# Designing a minibinder against a diatom BRO1 domain-containing protein

The target was a BRO1 domain-containing protein from the diatom Ditylum brightwellii, possibly just one domain of the full protein.

Target sequence: MMYEMVMTLATLAIGKIGAASDARNIRDYPLAGRELKKAAGMVQCLAEEQLPQWVSHKSSSDTLGKDLPVEASIGFCEAFQILCLAVGQQMAVATVLAKPTVPNYSLLAKLCLGISEHMELFNSTMNSKAALEKEKIDSDFFTVIAFETQFHRALSLYFSARSLWDAHDFGVAIPMMK

The binder was a minibinder of 76 residues.

Starting design: MSSLSSSEQKELGKILLKIIEDLVKKIFPGKVDSEDVSKIVNKMIKKIDSNEDGEFSLLDLIEFKFELVDYIIKKL

The predicted pose of the binder on its target:
Amino acid sequence: MMYEMVMTLATLAIGKIGAASDARNIRDYPLAGRELKKAAGMVQCLAEEQLPQWVSHKSSSDTLGKDLPVEASIGFCEAFQILCLAVGQQMAVATVLAKPTVPNYSLLAKLCLGISEHMELFNSTMNSKAALEKEKIDSDFFTVIAFETQFHRALSLYFSARSLWDAHDFGVAIPMMK
Amino acid sequence: MSSLSSSEQKELGKILLKIIEDLVKKIFPGKVDSEDVSKIVNKMIKKIDSNEDGEFSLLDLIEFKFELVDYIIKKL
Repeated sequence: MMYEMVMTLATLAIGKIGAASDARNIRDYPLAGRELKKAAGMVQCLAEEQLPQWVSHKSSSDTLGKDLPVEASIGFCEAFQILCLAVGQQMAVATVLAKPTVPNYSLLAKLCLGISEHMELFNSTMNSKAALEKEKIDSDFFTVIAFETQFHRALSLYFSARSLWDAHDFGVAIPMMK
Repeated sequence: MSSLSSSEQKELGKILLKIIEDLVKKIFPGKVDSEDVSKIVNKMIKKIDSNEDGEFSLLDLIEFKFELVDYIIKKL
């Protein structure tokens, strides 16, 4: 039954979010990132495949007056996939920084800007495609996302500043005497 | 020398941490204890000040963010 398939995928995705949180807490950032990629894939499947099939087979009476969970929304699943990818990229940044190698500051700046942009896209997708589902979610959650957006914007600027200074440190003093 | 000195690198990191502290207070007015936020930020500032090269582990910065977000979520 399509409803049971939808709810099973949603439950598995939530389980992967929990596993990612547990992995982050023990500083296993690669594992946390892998679990978030799995969650993103599951909600992508919901948004692109399972929910459109369910909607196309429902009669008009199936939508009348039903209080469906937020996971039954294509727009919400699209937004949630974006958020999973953003958080997964946070784990990728942590994974890179855990290595004993000298980091690529220009790359880190781009990764952090990408996180910020994905979180902005999550918010705009919730507003444009999942406004009803947004009303069912504690507004404090979105306030935390707004903080995360600004944090990663500031961090991107920090890494950009570090990149320019490191490039300047390795800058070429061109010998003009040749 | 054209590179950031140890002192300048410390100041850049402290500016970032001050911006982050101000963001928490702006975004979560009356929802978080500003002394608790200052304790978390000062812990990271101490890591910056204790580093003889004026650098801190960049992983510490990410883990600082995780600690700060976890604190905020607890207060909400």

The site was largely helical. It included the target's nonpolar A94, L97, F147, F151, L155 and Y158, together with the charged R24, R27, D140, E148 and R162. The binder faced it with helices 1 and 3 and several loop residues.

Every structure and binding outcome described here came from computational prediction, not measurement. Each mutant was built on the best design so far and compared with it. Substitutions always refer to the binder.

## S3->T

The S3->T mutant was predicted to bind about as strongly as the starting design. In the binder's N-terminal loop, serine had no consistent contact with the target, and threonine only grazed the target's W165. An extra methyl group this peripheral probably buried too little surface to matter. S3 was kept.

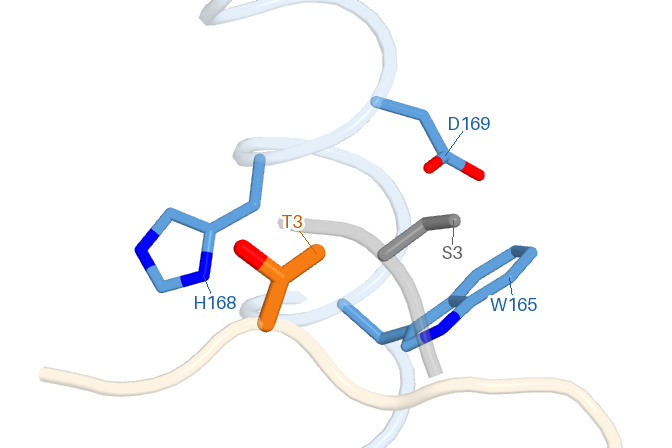
S3->T near the target's W165, H168 and D169, with the old side chain in gray, the new one in orange and target residues in blue. Each close-up shows one of several predicted models, with close polar atoms joined by dashes; some don't hold up in repeat predictions, and the text doesn't count them.

## S2->Y/F28->V

Relative to the starting design, S2->Y/F28->V weakened the predicted association. Tyrosine turned the N-terminal loop's faint contact with the target's H168 into a fuller one. In the loop after helix 1, however, F28 had lain against the target's T143, V144 and F147, whereas valine scarcely reached T143. Losing the ring's broad nonpolar surface was the likelier cause, although the substitutions were not tested separately. Neither was kept.

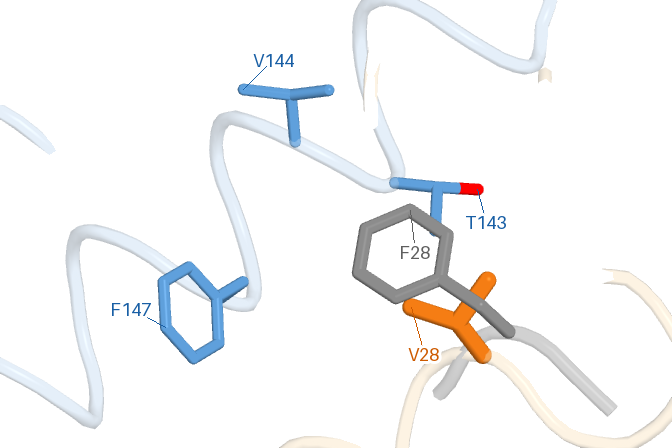
F28->V beside the target's T143, V144 and F147.

## E63->A

E63->A was evaluated for its effect on binding, and the prediction was neutral. On helix 3, glutamate had formed a salt bridge with the target's R27 and a hydrogen bond to its Y29. Alanine made neither and only brushed R27. Polar pairs can contribute little overall because their partners must give up favorable contacts with water, which may explain the tolerance. E63 stayed.

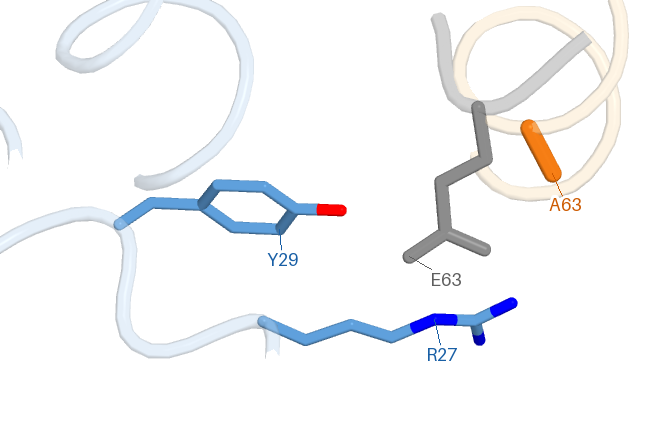
E63->A beside the target's R27 and Y29.

## V69->L

The V69->L mutant was predicted to bind more strongly than the starting design. Valine on helix 3 had rested against the target's F147, while the longer leucine reached its E148. The binder's F56 also met the target's Y158, and its K65 gained a hydrogen bond to the target's H152, though some other helix 3 contacts disappeared. Leucine suits a helix better than beta-branched valine, so both backbone preference and reach may have helped. This became the best design so far.

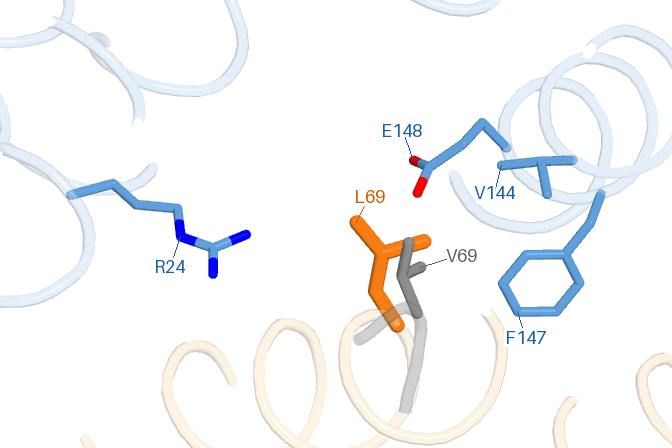
V69->L among the target's R24, V144, F147 and E148.

## Q9->N

Relative to the best design so far, Q9->N left the predicted association essentially unchanged. Glutamine on helix 1 had skimmed the target's R162, and the shorter asparagine skimmed its W165 instead. One marginal contact replaced another, consistent with the small effect. Q9 was retained.

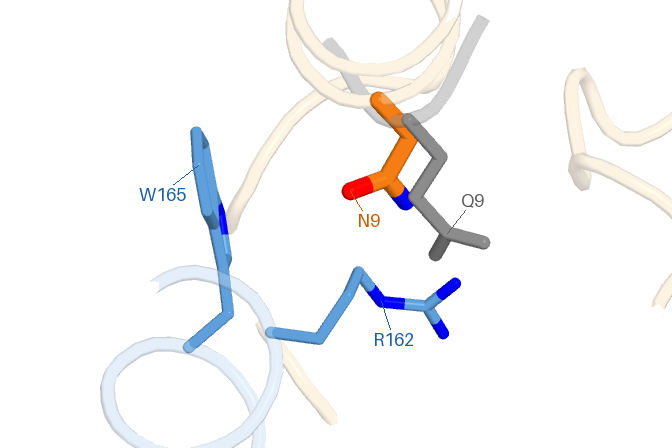
Q9->N near the target's R162 and W165.

## L12->W

For L12->W, the predicted effect on binding was unfavorable. Leucine on helix 1 had nestled against the target's Y158, A161 and R162. Tryptophan kept Y158 and A161 but lost R162, and contacts changed as far away as helix 3, where the binder's I72 left the target's F147. The large, rigid indole probably fitted this spot less well than leucine. L12 remained.

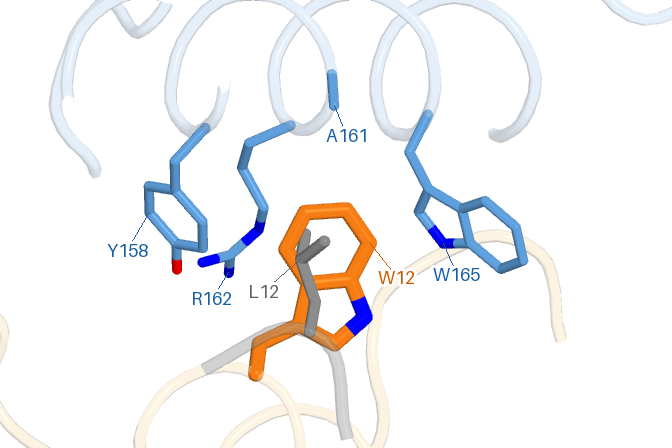
L12->W beside the target's Y158, A161, R162 and W165.

## I27->L/E63->D

The I27->L/E63->D mutant was expected to bind more strongly than the best design so far. Leucine at the end of helix 1 preserved isoleucine's contact with the target's F147, and aspartate on helix 3 preserved the salt bridge with its R27. The binder's L68 now reached F147 too, while its K65 exchanged the hydrogen bond to the target's H152 for a salt bridge with E148.

These conservative substitutions may have let the helices settle more snugly, but their own contacts did not explain the gain. Both were carried forward alongside L69.

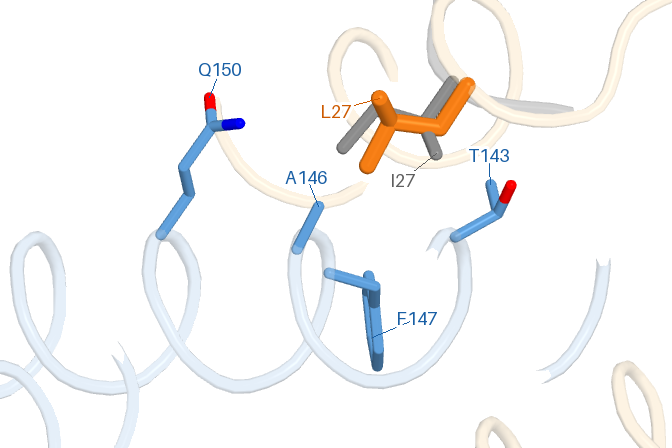
I27->L beside the target's T143, A146, F147 and Q150.

## M1->V/L12->Y/L58->M/L61->F

Relative to the best design so far, M1->V/L12->Y/L58->M/L61->F weakened the modelled association. The binder's first residue moved from the target's V172 to H168. Y12 lost the target's R162 but reached W165 and M177 and hydrogen-bonded to the backbone of A173. On helix 3, M58 traded the target's P103 for F159, and F61 traded F159 for F151. The binder's L16 and L68 lost their contacts with the target's L155 and F147, respectively.

Bulkier side chains may have made new contacts at the expense of the surrounding fit. The tyrosine echoed the earlier tryptophan at position 12, but could not be blamed alone. The set was dropped.

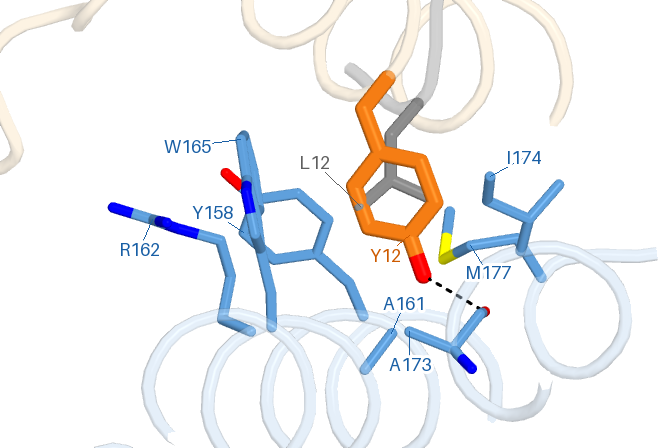
L12->Y among target residues including Y158, R162, W165, A173 and M177.

## I19->T/V24->A

I19->T/V24->A was predicted to be strongly unfavorable for binding. Both positions lay on helix 1. Threonine, like isoleucine, made only glancing contact with the target's A154, but alanine gave up most of valine's contact with its F147. The binder shifted on the target, breaking the salt bridges from its K31 and E55 to the target's D140 and R162. Removing valine's nonpolar bulk plausibly unseated the helix, though that substitution was not isolated. The pair was discarded.

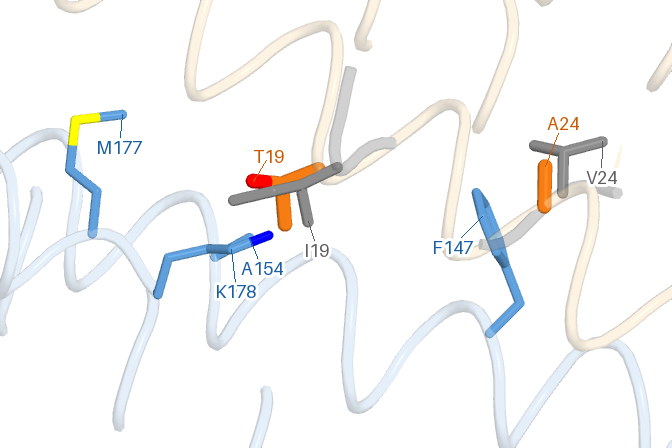
I19->T/V24->A with the target's F147, A154, M177 and K178.

## F64->Y/K65->Y

The F64->Y/K65->Y mutant was predicted to bind far less strongly than the best design so far. On helix 3, Y64 lost phenylalanine's light contact with the target's F151. K65 had hydrogen-bonded to the target's Q90, paired with E148 and lain along F151. Y65 touched Q90, E148 and H152 but reproduced neither polar interaction. The binder again moved, losing the K31 and E55 salt bridges.

Lysine offers a flexible nonpolar stem with a positive tip, which probably suited this mixed patch better than a neutral ring. Neither substitution was kept.

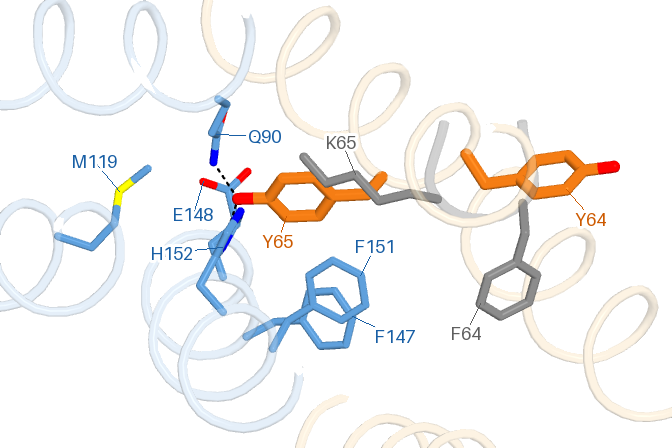
F64->Y/K65->Y among target residues including Q90, E148, F151 and H152.

## S2->H/L23->I/F66->I/L68->V

Relative to the best design so far, S2->H/L23->I/F66->I/L68->V greatly weakened the predicted association. H2 gained contact with the target's H168, including a backbone hydrogen bond. I23 on helix 1 still met the target's F147 and Q150, and V68 on helix 3 still met F147.

The conspicuous loss was at position 66, also on helix 3. Phenylalanine had rested against the target's R24, Y29 and M91, whereas isoleucine found no lasting partner. The neighboring K65 also lost its hydrogen bond to the target's Q90. The missing ring was a plausible cause, though the other substitutions could have contributed. All were set aside.

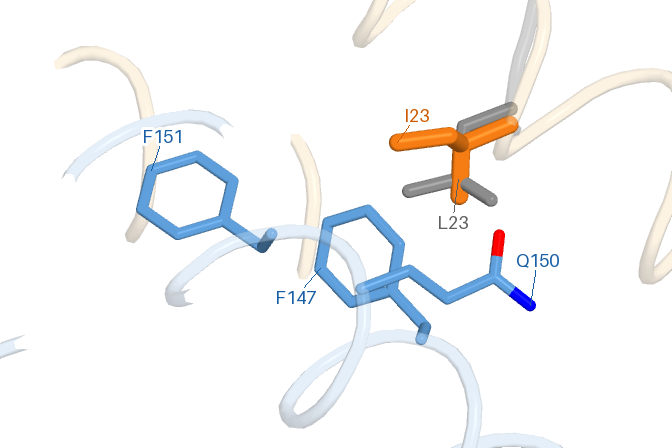
L23->I beside the target's F147, Q150 and F151.

## G13->L/I19->T/L23->I/F66->Y

For G13->L/I19->T/L23->I/F66->Y, the predicted effect on binding was favorable. On helix 1, leucine made firm contact with the target's Y158, which glycine had hardly reached. T19 still grazed the target's A154, and I23 kept Q150 but left F147. On helix 3, Y66 kept the target's R24 but not Y29 or M91. The binder's Q9 and L58 gained contacts with the target's R162 and Y158, respectively, while its E55 lost the R162 salt bridge.

Replacing glycine with leucine could both steady the helix and bury more surface, but no single substitution could be credited. T19 and I23 had each appeared in a much poorer mutant, so their presence here strengthened the suspicion against V24->A and F66->I. All four substitutions entered the best design so far.

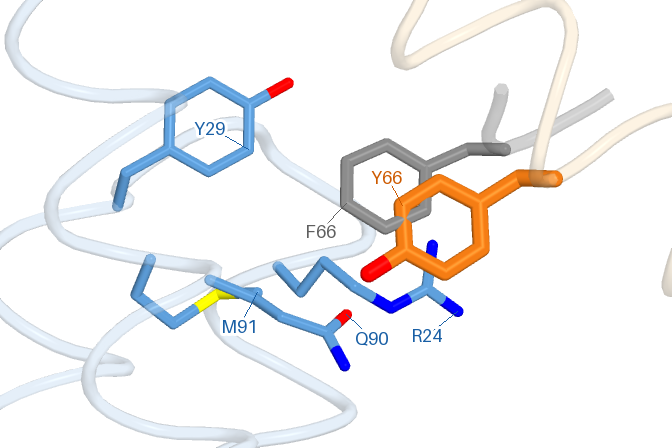
F66->Y beside the target's R24, Y29, Q90 and M91.

## L13->E/L27->Q/D63->S/Y66->F

The L13->E/L27->Q/D63->S/Y66->F mutant was expected to bind much less strongly than the best design so far. E13 stayed against the target's Y158 and added a hydrogen bond to it, while Q27 kept the target's A146 but lost F147. S63 gave up the salt bridge with the target's R27, and F66 maintained contact with R24. The binder's L58 and L59 also lost some nonpolar contacts.

Alanine had been tolerated at position 63, and phenylalanine had served at 66 in earlier designs. The likelier problem was therefore placing polar groups against aromatic target surfaces at positions 13 and 27. The mutant was not adopted.

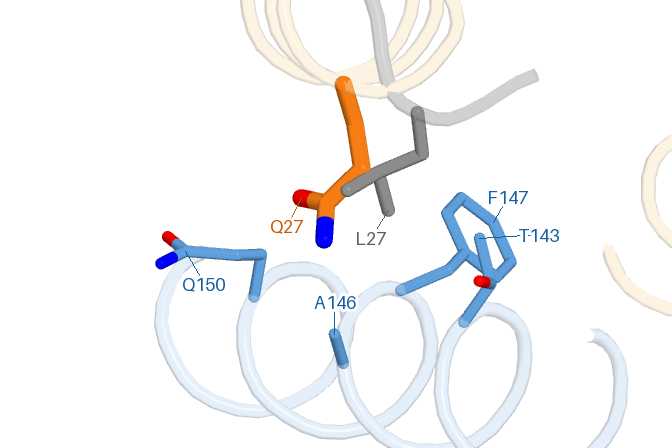
L27->Q beside the target's T143, A146, F147 and Q150.

## M1->F/Q9->M/F28->A/L69->I

Relative to the best design so far, M1->F/Q9->M/F28->A/L69->I weakened the computed association. F1 lost methionine's faint contact with the target's D169, and M9 kept glutamine's contact with R162. I69 touched the target's V144 and E148 as well as F147. A28, however, abandoned the target's T143, V144 and F147, and the binder's nearby K31 lost its salt bridge with D140.

As with valine earlier, a small residue at position 28 accompanied a poorer prediction, suggesting that new helix 3 contacts could not replace the ring. None of these substitutions was kept.

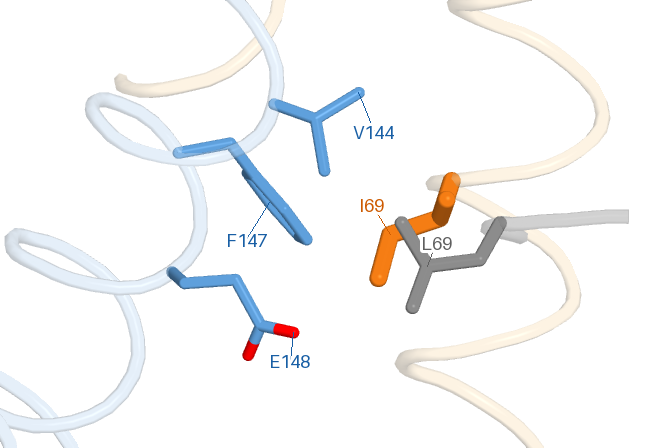
L69->I beside the target's V144, F147 and E148.

## L16->W

L16->W was judged neutral for predicted binding. On helix 1, tryptophan kept leucine's contacts with the target's A154, L155 and Y158, reached F151 and hydrogen-bonded to the backbone of A154. This position seemed to have room for an indole, unlike position 12, but the added contacts brought no clear benefit. L16 stayed.

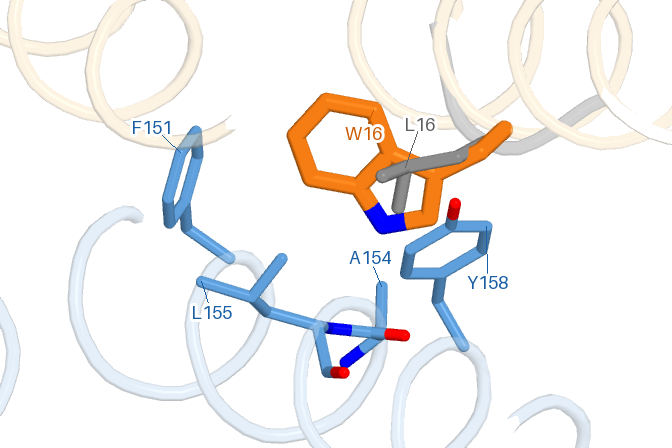
L16->W among the target's F151, A154, L155 and Y158.

## D63->E

The D63->E mutant was predicted to bind about as strongly as the best design so far. The longer glutamate kept the salt bridge with the target's R27 and restored the hydrogen bond to Y29. Together with the alanine result, this suggested that position 63 was permissive and that I27->L may have mattered more in the earlier paired gain. D63 was retained.

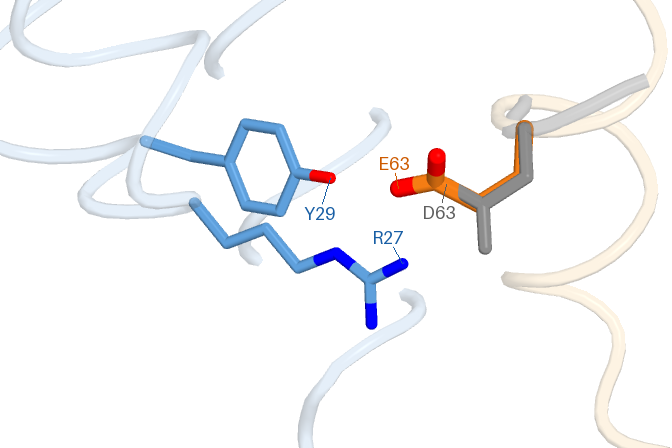
D63->E beside the target's R27 and Y29.

## The final design

The best design overall carried G13->L/I19->T/L23->I/I27->L/E63->D/F66->Y/V69->L. Its predicted binding was far better than that of the starting design, and its interface was modelled with confidence.

Final sequence: MSSLSSSEQKELLKILLKTIEDIVKKLFPGKVDSEDVSKIVNKMIKKIDSNEDGEFSLLDLIDFKYELLDYIIKKL

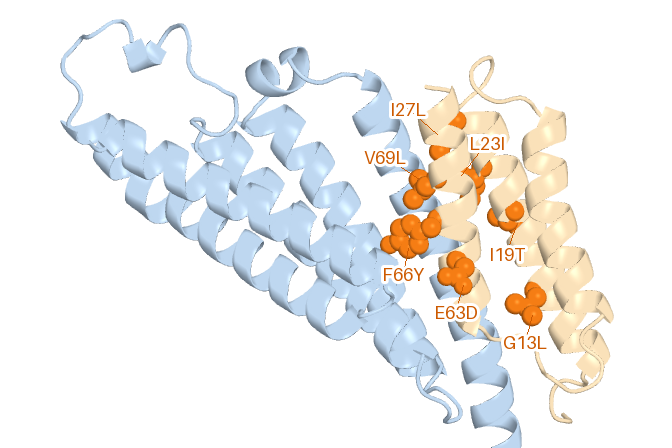
The whole final complex, with the target in pale blue, the binder in pale orange and side chains that differ from the start as orange spheres.

## What the target wanted from a binder

The predictions favored nonpolar coverage around the target's F147, supplied by the binder's V24, L27, F28 and L69, and around its Y158, supplied by L12, L13, L16 and L58. The binder's L58, L59 and I62 also covered the target's L97. On helix 3, the predictions favored leucine over valine at 69, lysine at 65 facing the target's Q90 and E148, and an aromatic ring at 66 against its R24. Binder positions 3, 9, 16 and 63 tolerated the single substitutions tried.

The predictions argued against large aromatics at binder position 12, small side chains at 24 and 28, polar ones at 13 and 27, and loss of the charge at 65 or the ring at 66. Apart from L12->W, these warnings rested on mutants with several substitutions and remained inferences. Extra contacts or hydrogen bonds did not guarantee better predicted binding, and the favored designs kept nonpolar side chains fitted against the target's aromatic residues.